# Designing a minibinder against flagellar protein FlbD

The target is flagellar protein FlbD from Bdellovibrionales.

Target sequence: MEFHNFGSRKFMLELHKLNGESVWINPDQIKMIFQSPDTTLVFIDDSRMTVKDTVQEIDSKWSAFRRSLRLKEKSE

Starting binder: SLAEELVEKIIEEILPELKEKVKQGEMTEEEGVEEVKSVLDNTMVVEEGDPVPFKNRAAMSMLINKAKRRLAQ

Structure prediction before any mutation:
């Protein structure tokens, strides 16, 4: 039962917590990522989340997201 | 810079954990310094909507030297 259509574009970063649960994260909310040795996301409000994705995996997923946005901007 | 301040804060949070491991014999002092180097090498700061490797060599060198001093005790 959905009262809202959030659009066909719902691909955010899908990351996995240490217990294996999937989480969907908006990259606009992230200001820093570090690995010690598990990956910690630091959000713009200074809150944090630990995920098992590596920094390299997150960078790859982020690049794909940025490519999608760039194509949208080009089509205007 | 805000990026340098945030990274320094992260390293300052990690150092006591590393020092405890060195004290307990779970790692050597040199291994602790290498862990700090590894954290710095895998740190990204978001700039203009993209994750960018933290590249400030002066700040990195200063933080590595701090780690060496703290872990040597």
């Amino acid at each position: 039962m959905e009262f809202h259509n959030f659009g066909s574009r719902k691909f955010m970063l899908e990351l996995h917590k240490l217990n294996g649960e999937s989480v969907w994260i908006n990259p606009d909310q992230i200001k820093m990522i570090f690995q010690s040795p598990d990956t910690t996301l630091v959000f713009i409000d200074d809150s944090r989340m630990t995920v098992k994705d590596t920094v390299q995996e997150i960078d790859s997923k982020w690049s794909a997201f940025r490519r999608s946005l760039r194509l949208k901007e080009k089509s205007e | 810079s805000l990026a340098e301040e945030l990274v320094e804060k992260i390293i300052e949070e990690i150092l006591p954990e590393l020092k405890e491991k060195v004290k307990q014999g779970e790692m050597t002092e040199e291994e602790g310094v290498e862990e700090v180097k590894s954290v710095l090498d895998n740190t990204m700061v978001v700039e203009e909507g993209d994750p960018v490797p933290f590249k400030n060599r002066a700040a990195m060198s200063m933080l590595i030297n701090k780690a060496k001093r703290r872990l040597a005790q």

All the structures and effects described here are computed rather than measured.

## The binder's second helix and central strands

What happens if binder Val39, in the second helix, goes to Ala and loop residue Glu48 to Tyr?

Result: Computed binding goes down. Val39 rests against target Ser36, whereas Ala only brushes Gln35 and Ser36. Tyr48, like Glu, hardly reaches target Arg66. Lost packing may be the cost, but the mutations are not tested separately.

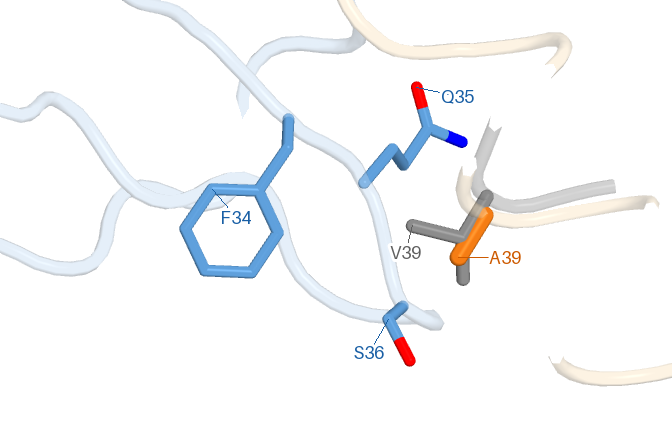
Binder Val39 to Ala near target Phe34, Gln35 and Ser36, with the old side chain gray, the new one orange and target residues blue. Dashes in these pictures mark polar contacts in a single prediction; the description keeps to bonds found in a majority of the models.

How does the starting binder fare with Met44 to Phe in the first strand and Gly49 to Val in the following loop?

Result: Predicted binding is greatly reduced, and no reliable complex emerges. Originally, Met44 pairs its backbone with target Ile33 and lies against Val55 and Asp59, while Gly49's backbone hydrogen-bonds to target Trp62. A rigid ring may fit poorly, or the turn may need glycine's flexibility.

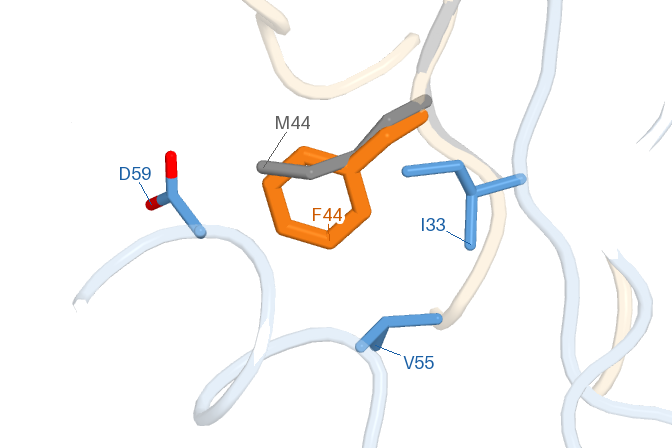
Binder Met44 to Phe, with target Ile33, Val55 and Asp59.

## The binder's first two helices

What about Lys9 to Leu in the first helix, with Val39 to Pro?

Result: This pair is predicted to be very damaging. Leu9 removes a positive charge near target Arg48, and Pro39 still meets Ser36. However, binder Ile10 loses target Met32 and Phe34, and Leu6 loses Lys31. Proline may distort the second helix and displace the first, though Leu9 could contribute.

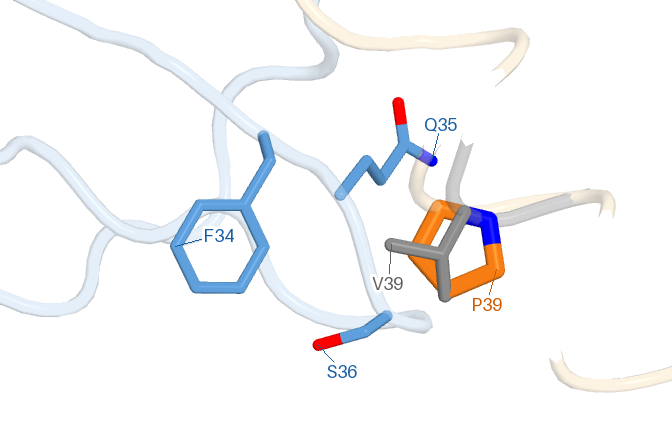
Binder Val39 to Pro, with target Phe34, Gln35 and Ser36.

How does binding respond to Ile10 to Thr in the first helix?

Result: Predicted binding is essentially unchanged, so Ile stays. Both residues sit against target Met32 and Phe34; the smaller, branched Thr apparently covers enough of this hydrophobic patch.

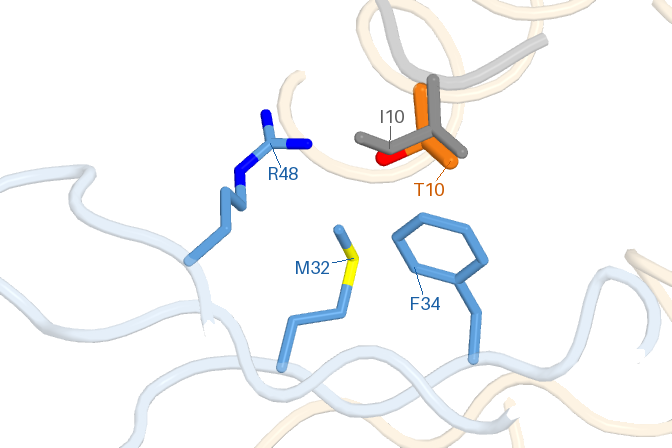
Binder Ile10 to Thr, with target Met32, Phe34 and Arg48.

Suppose Glu13 goes to Arg in the first helix and Asn42 to Glu in the second?

Result: Computed binding goes down sharply, leaving the binder's placement uncertain. Glu13 forms a salt bridge with target Arg48, which Arg would be expected to repel. Asn42 only grazes the target around Gln35, but a charge there could also hurt.

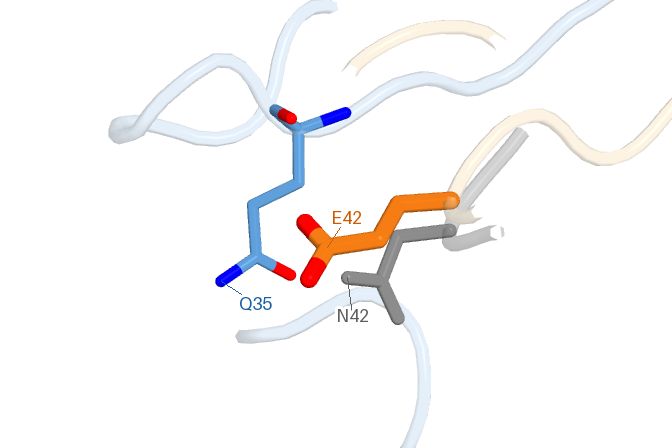
Binder Asn42 to Glu, with target Gln35.

And a charge reversal in the second helix, Glu35 to Lys?

Result: The mutation is predicted to be tolerated, but is not kept. Both side chains merely skim target Ser36 and Pro37, which offer no charged partner.

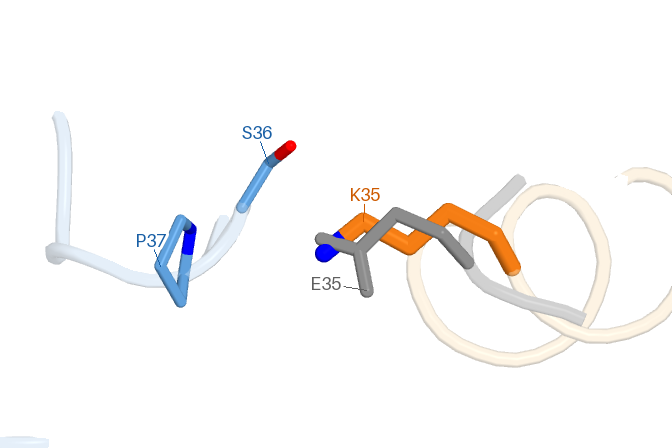
Binder Glu35 to Lys, with target Ser36 and Pro37.

## The strand pairing and its flanks

What follows from Val39 to Ile together with Val46 to Ala in the first strand?

Result: The pair is predicted to diminish binding. Ile39 keeps the contact with target Ser36. Ala46 retains Val's backbone hydrogen bond and packing with target Lys31, but no longer reaches Ile30 or Trp62. That lost hydrophobic contact is the likelier cause.

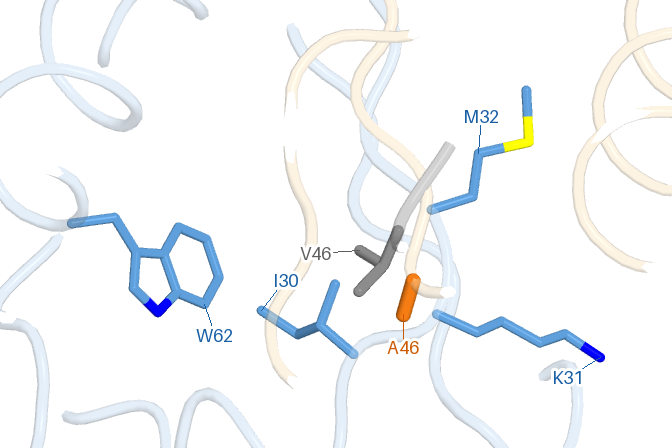
Binder Val46 to Ala, with target Ile30, Lys31, Met32 and Trp62.

What if Glu13 goes to Leu and Glu48 to Pro?

Result: This design is computed to be strongly unfavorable and yields no dependable binding mode. Leu cannot form Glu13's salt bridge to target Arg48. Both designs that remove Glu13 fare badly, suggesting that the bridge matters, but each has a second mutation. Here, proline could strain a loop that otherwise only skirts target Arg66.

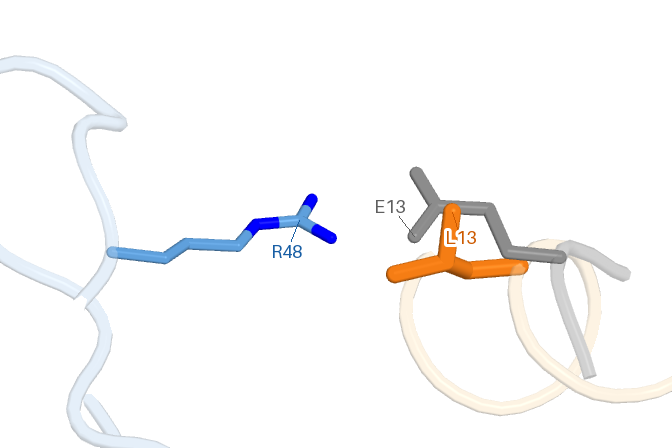
Binder Glu13 to Leu, with target Arg48.

What does Asp50 to Ser do in the second strand?

Result: Predicted binding holds steady. Asp50's packing and salt bridge with target Arg66 give way to a hydrogen bond, and binder Gly49 adds a backbone hydrogen bond to the same arginine, perhaps compensating.

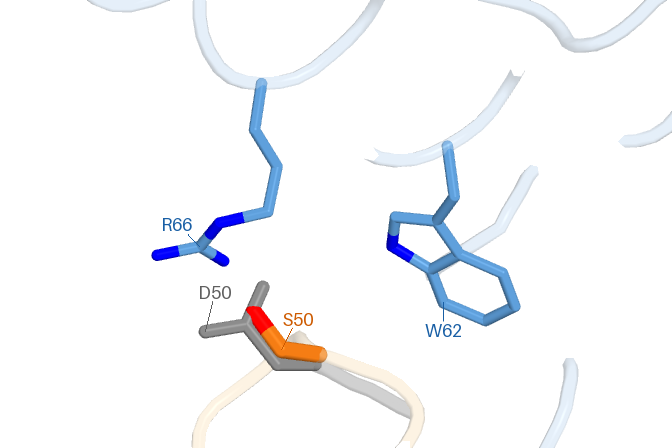
Binder Asp50 to Ser, with target Trp62 and Arg66.

And Asp50 to His?

Result: This too is predicted to be tolerated. His lies against target Arg66 and hydrogen-bonds to it, so a polar partner seems sufficient without a negative charge. The starting binder remains the working design.

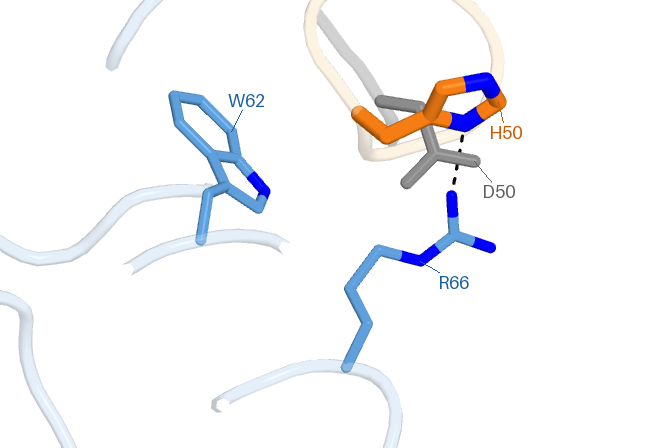
Binder Asp50 to His, with target Trp62 and Arg66.

What happens with Met44 to Arg in the first strand?

Result: The mutation is predicted to boost binding, and this becomes the working design. Arg preserves the backbone bond to target Ile33 and the packing on Val55, and adds a salt bridge to Asp59. Its long stem can plausibly stand in for Met while its tip complements the acid. Elsewhere, binder Asn42 gains a hydrogen bond to target Gln56, while Leu6 and Thr43 lose contact with target Lys31 and Met32, respectively.

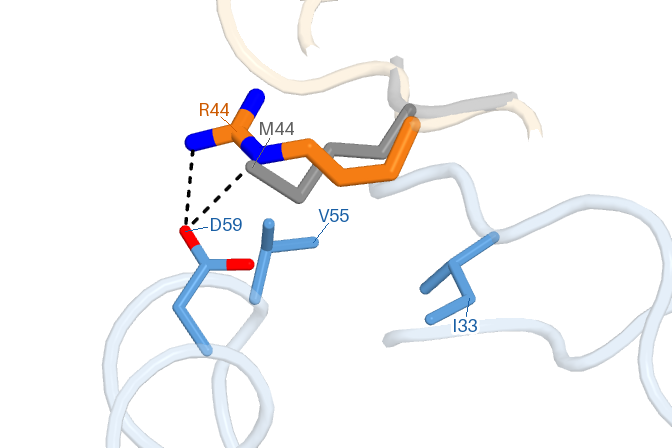
Binder Met44 to Arg, with target Ile33, Val55 and Asp59.

## Around the central strands

With Arg44 in place, what comes of Glu35 to Asp and, in the second strand, Pro51 to Val?

Result: Computed binding hardly moves, and neither is kept. The shorter Asp loses Glu's faint contact with target Ser36, while Val rests on target Trp62 much as Pro does.

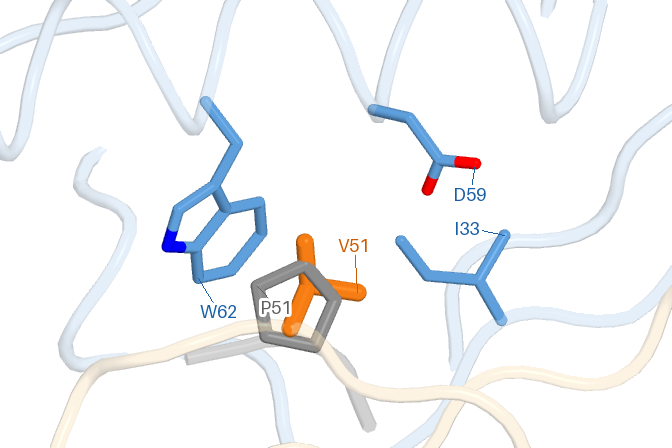
Binder Pro51 to Val, with target Ile33, Asp59 and Trp62.

How about Glu35 to Arg with Glu48 to Gly?

Result: Predicted binding is about the same. Arg35 only grazes target Pro37. Gly48's backbone hydrogen-bonds to target Arg66, and binder Asn42 settles against target Gln35, but these additions bring no net benefit.

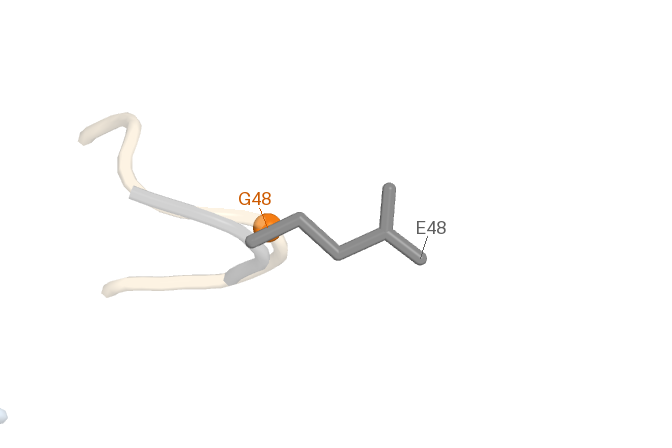
Binder Glu48 to Gly, with no target residue close enough to be drawn.

## The first helix over the target strand

What is the effect of Leu6 to Met?

Result: The swap is predicted to be tolerated, without advantage. In the working design Leu6 touches target Met32, and Met reaches Lys31 as well. Either hydrophobic side chain seems adequate.

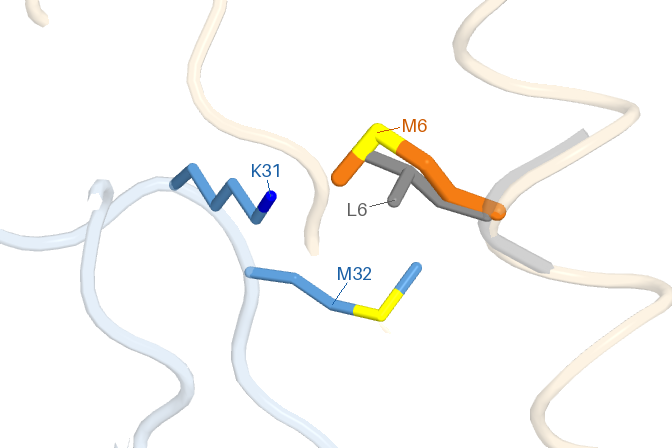
Binder Leu6 to Met, with target Lys31 and Met32.

How does Ile10 to Thr fare alongside Arg44?

Result: Again, predicted binding is unchanged. Thr maintains the contacts with target Met32 and Phe34. Binder Lys9 no longer sits near the like-charged target Arg48, without evident gain. The working design keeps Leu6 and Ile10.

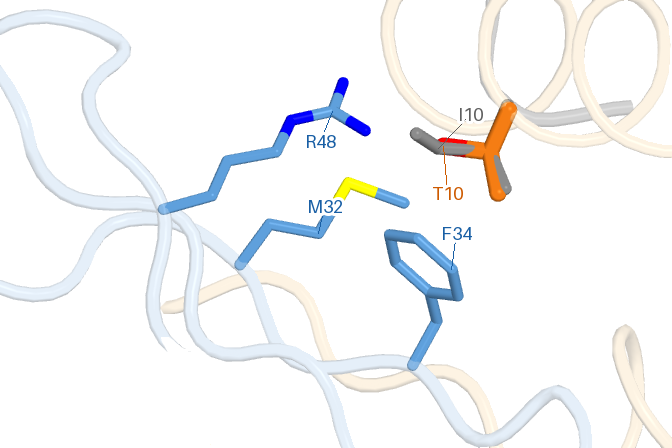
Binder Ile10 to Thr, with target Met32, Phe34 and Arg48.

## The two ends of the interface

What if Glu35 goes to Tyr and Pro51 to Leu?

Result: Computed binding goes up, and both mutations join the working design. Tyr35 hydrogen-bonds to target Ser36, which Glu scarcely reaches, although binder Val39 loses its contact there. Leu51 keeps Pro's packing on target Trp62 and extends to Ile33 and Ile58. That reach may explain why this pair helps where the one with Val51 does not, but Tyr35 could share the credit.

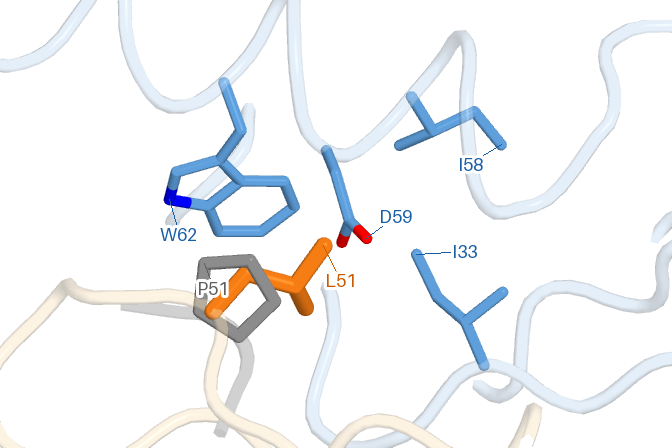
Binder Pro51 to Leu, with target Ile33, Ile58, Asp59 and Trp62.

What comes of Tyr35 to His, with Ala59 to Leu in the binder's third helix?

Result: Predicted binding stays level, and neither is adopted. His keeps the hydrogen bond to target Ser36 and also packs against it, so either polar ring seems suitable. Binder residue 59 makes no lasting target contact as Ala or Leu.

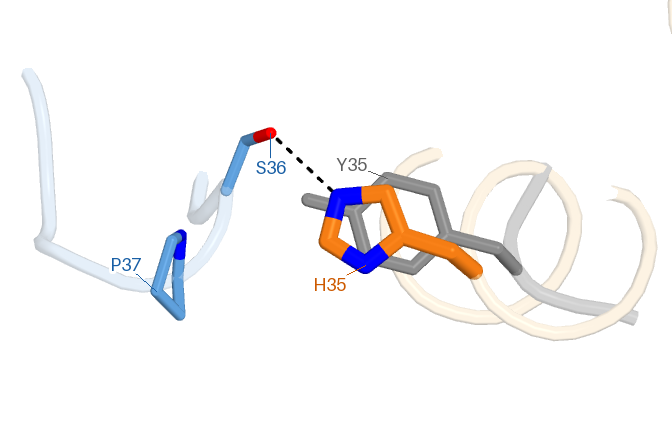
Binder Tyr35 to His, with target Ser36 and Pro37.

## What FlbD wants from a binder

The best design carries Met44 to Arg, Glu35 to Tyr and Pro51 to Leu. Its modelled interface is confident, and predicted binding is greatly improved over the start.

Final binder: SLAEELVEKIIEEILPELKEKVKQGEMTEEEGVEYVKSVLDNTRVVEEGDLVPFKNRAAMSMLINKAKRRLAQ

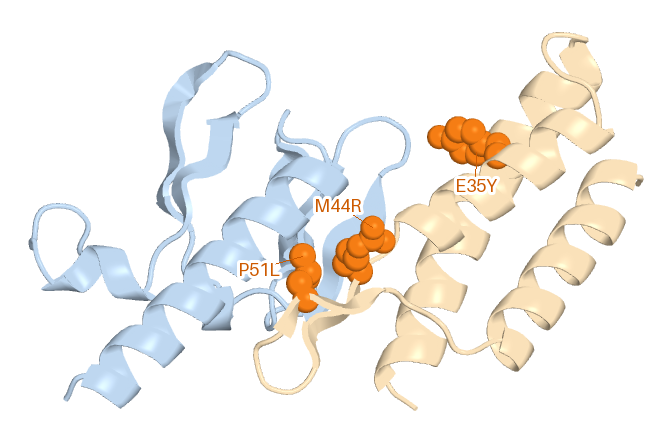
The whole final complex, with the target pale blue, the binder pale orange and side chains that differ from the start as orange spheres.

The predictions favor a binder strand whose residues 44 and 46 pair through their backbones with target Ile33 and Lys31. Position 44 does best with a long, positive side chain that lies on target Val55 and reaches Asp59. Hydrophobic side chains at binder positions 46 and 51 should be large enough to cover target Trp62 and the nearby isoleucines, as Val and Leu do.

Binder positions 6 and 10 cover target Met32 and Phe34, with some freedom in side chain. The favored designs keep acidic Glu13 opposite target Arg48, a hydrogen-bonding ring at 35 beside target Ser36, and a polar residue at 50 facing target Arg66.

The predictions argue against removing Glu13 or Gly49, placing Phe at 44, shrinking Val39 or Val46, and putting proline at 39 or 48. Each of these warnings comes from paired mutations, so the individual blame remains uncertain.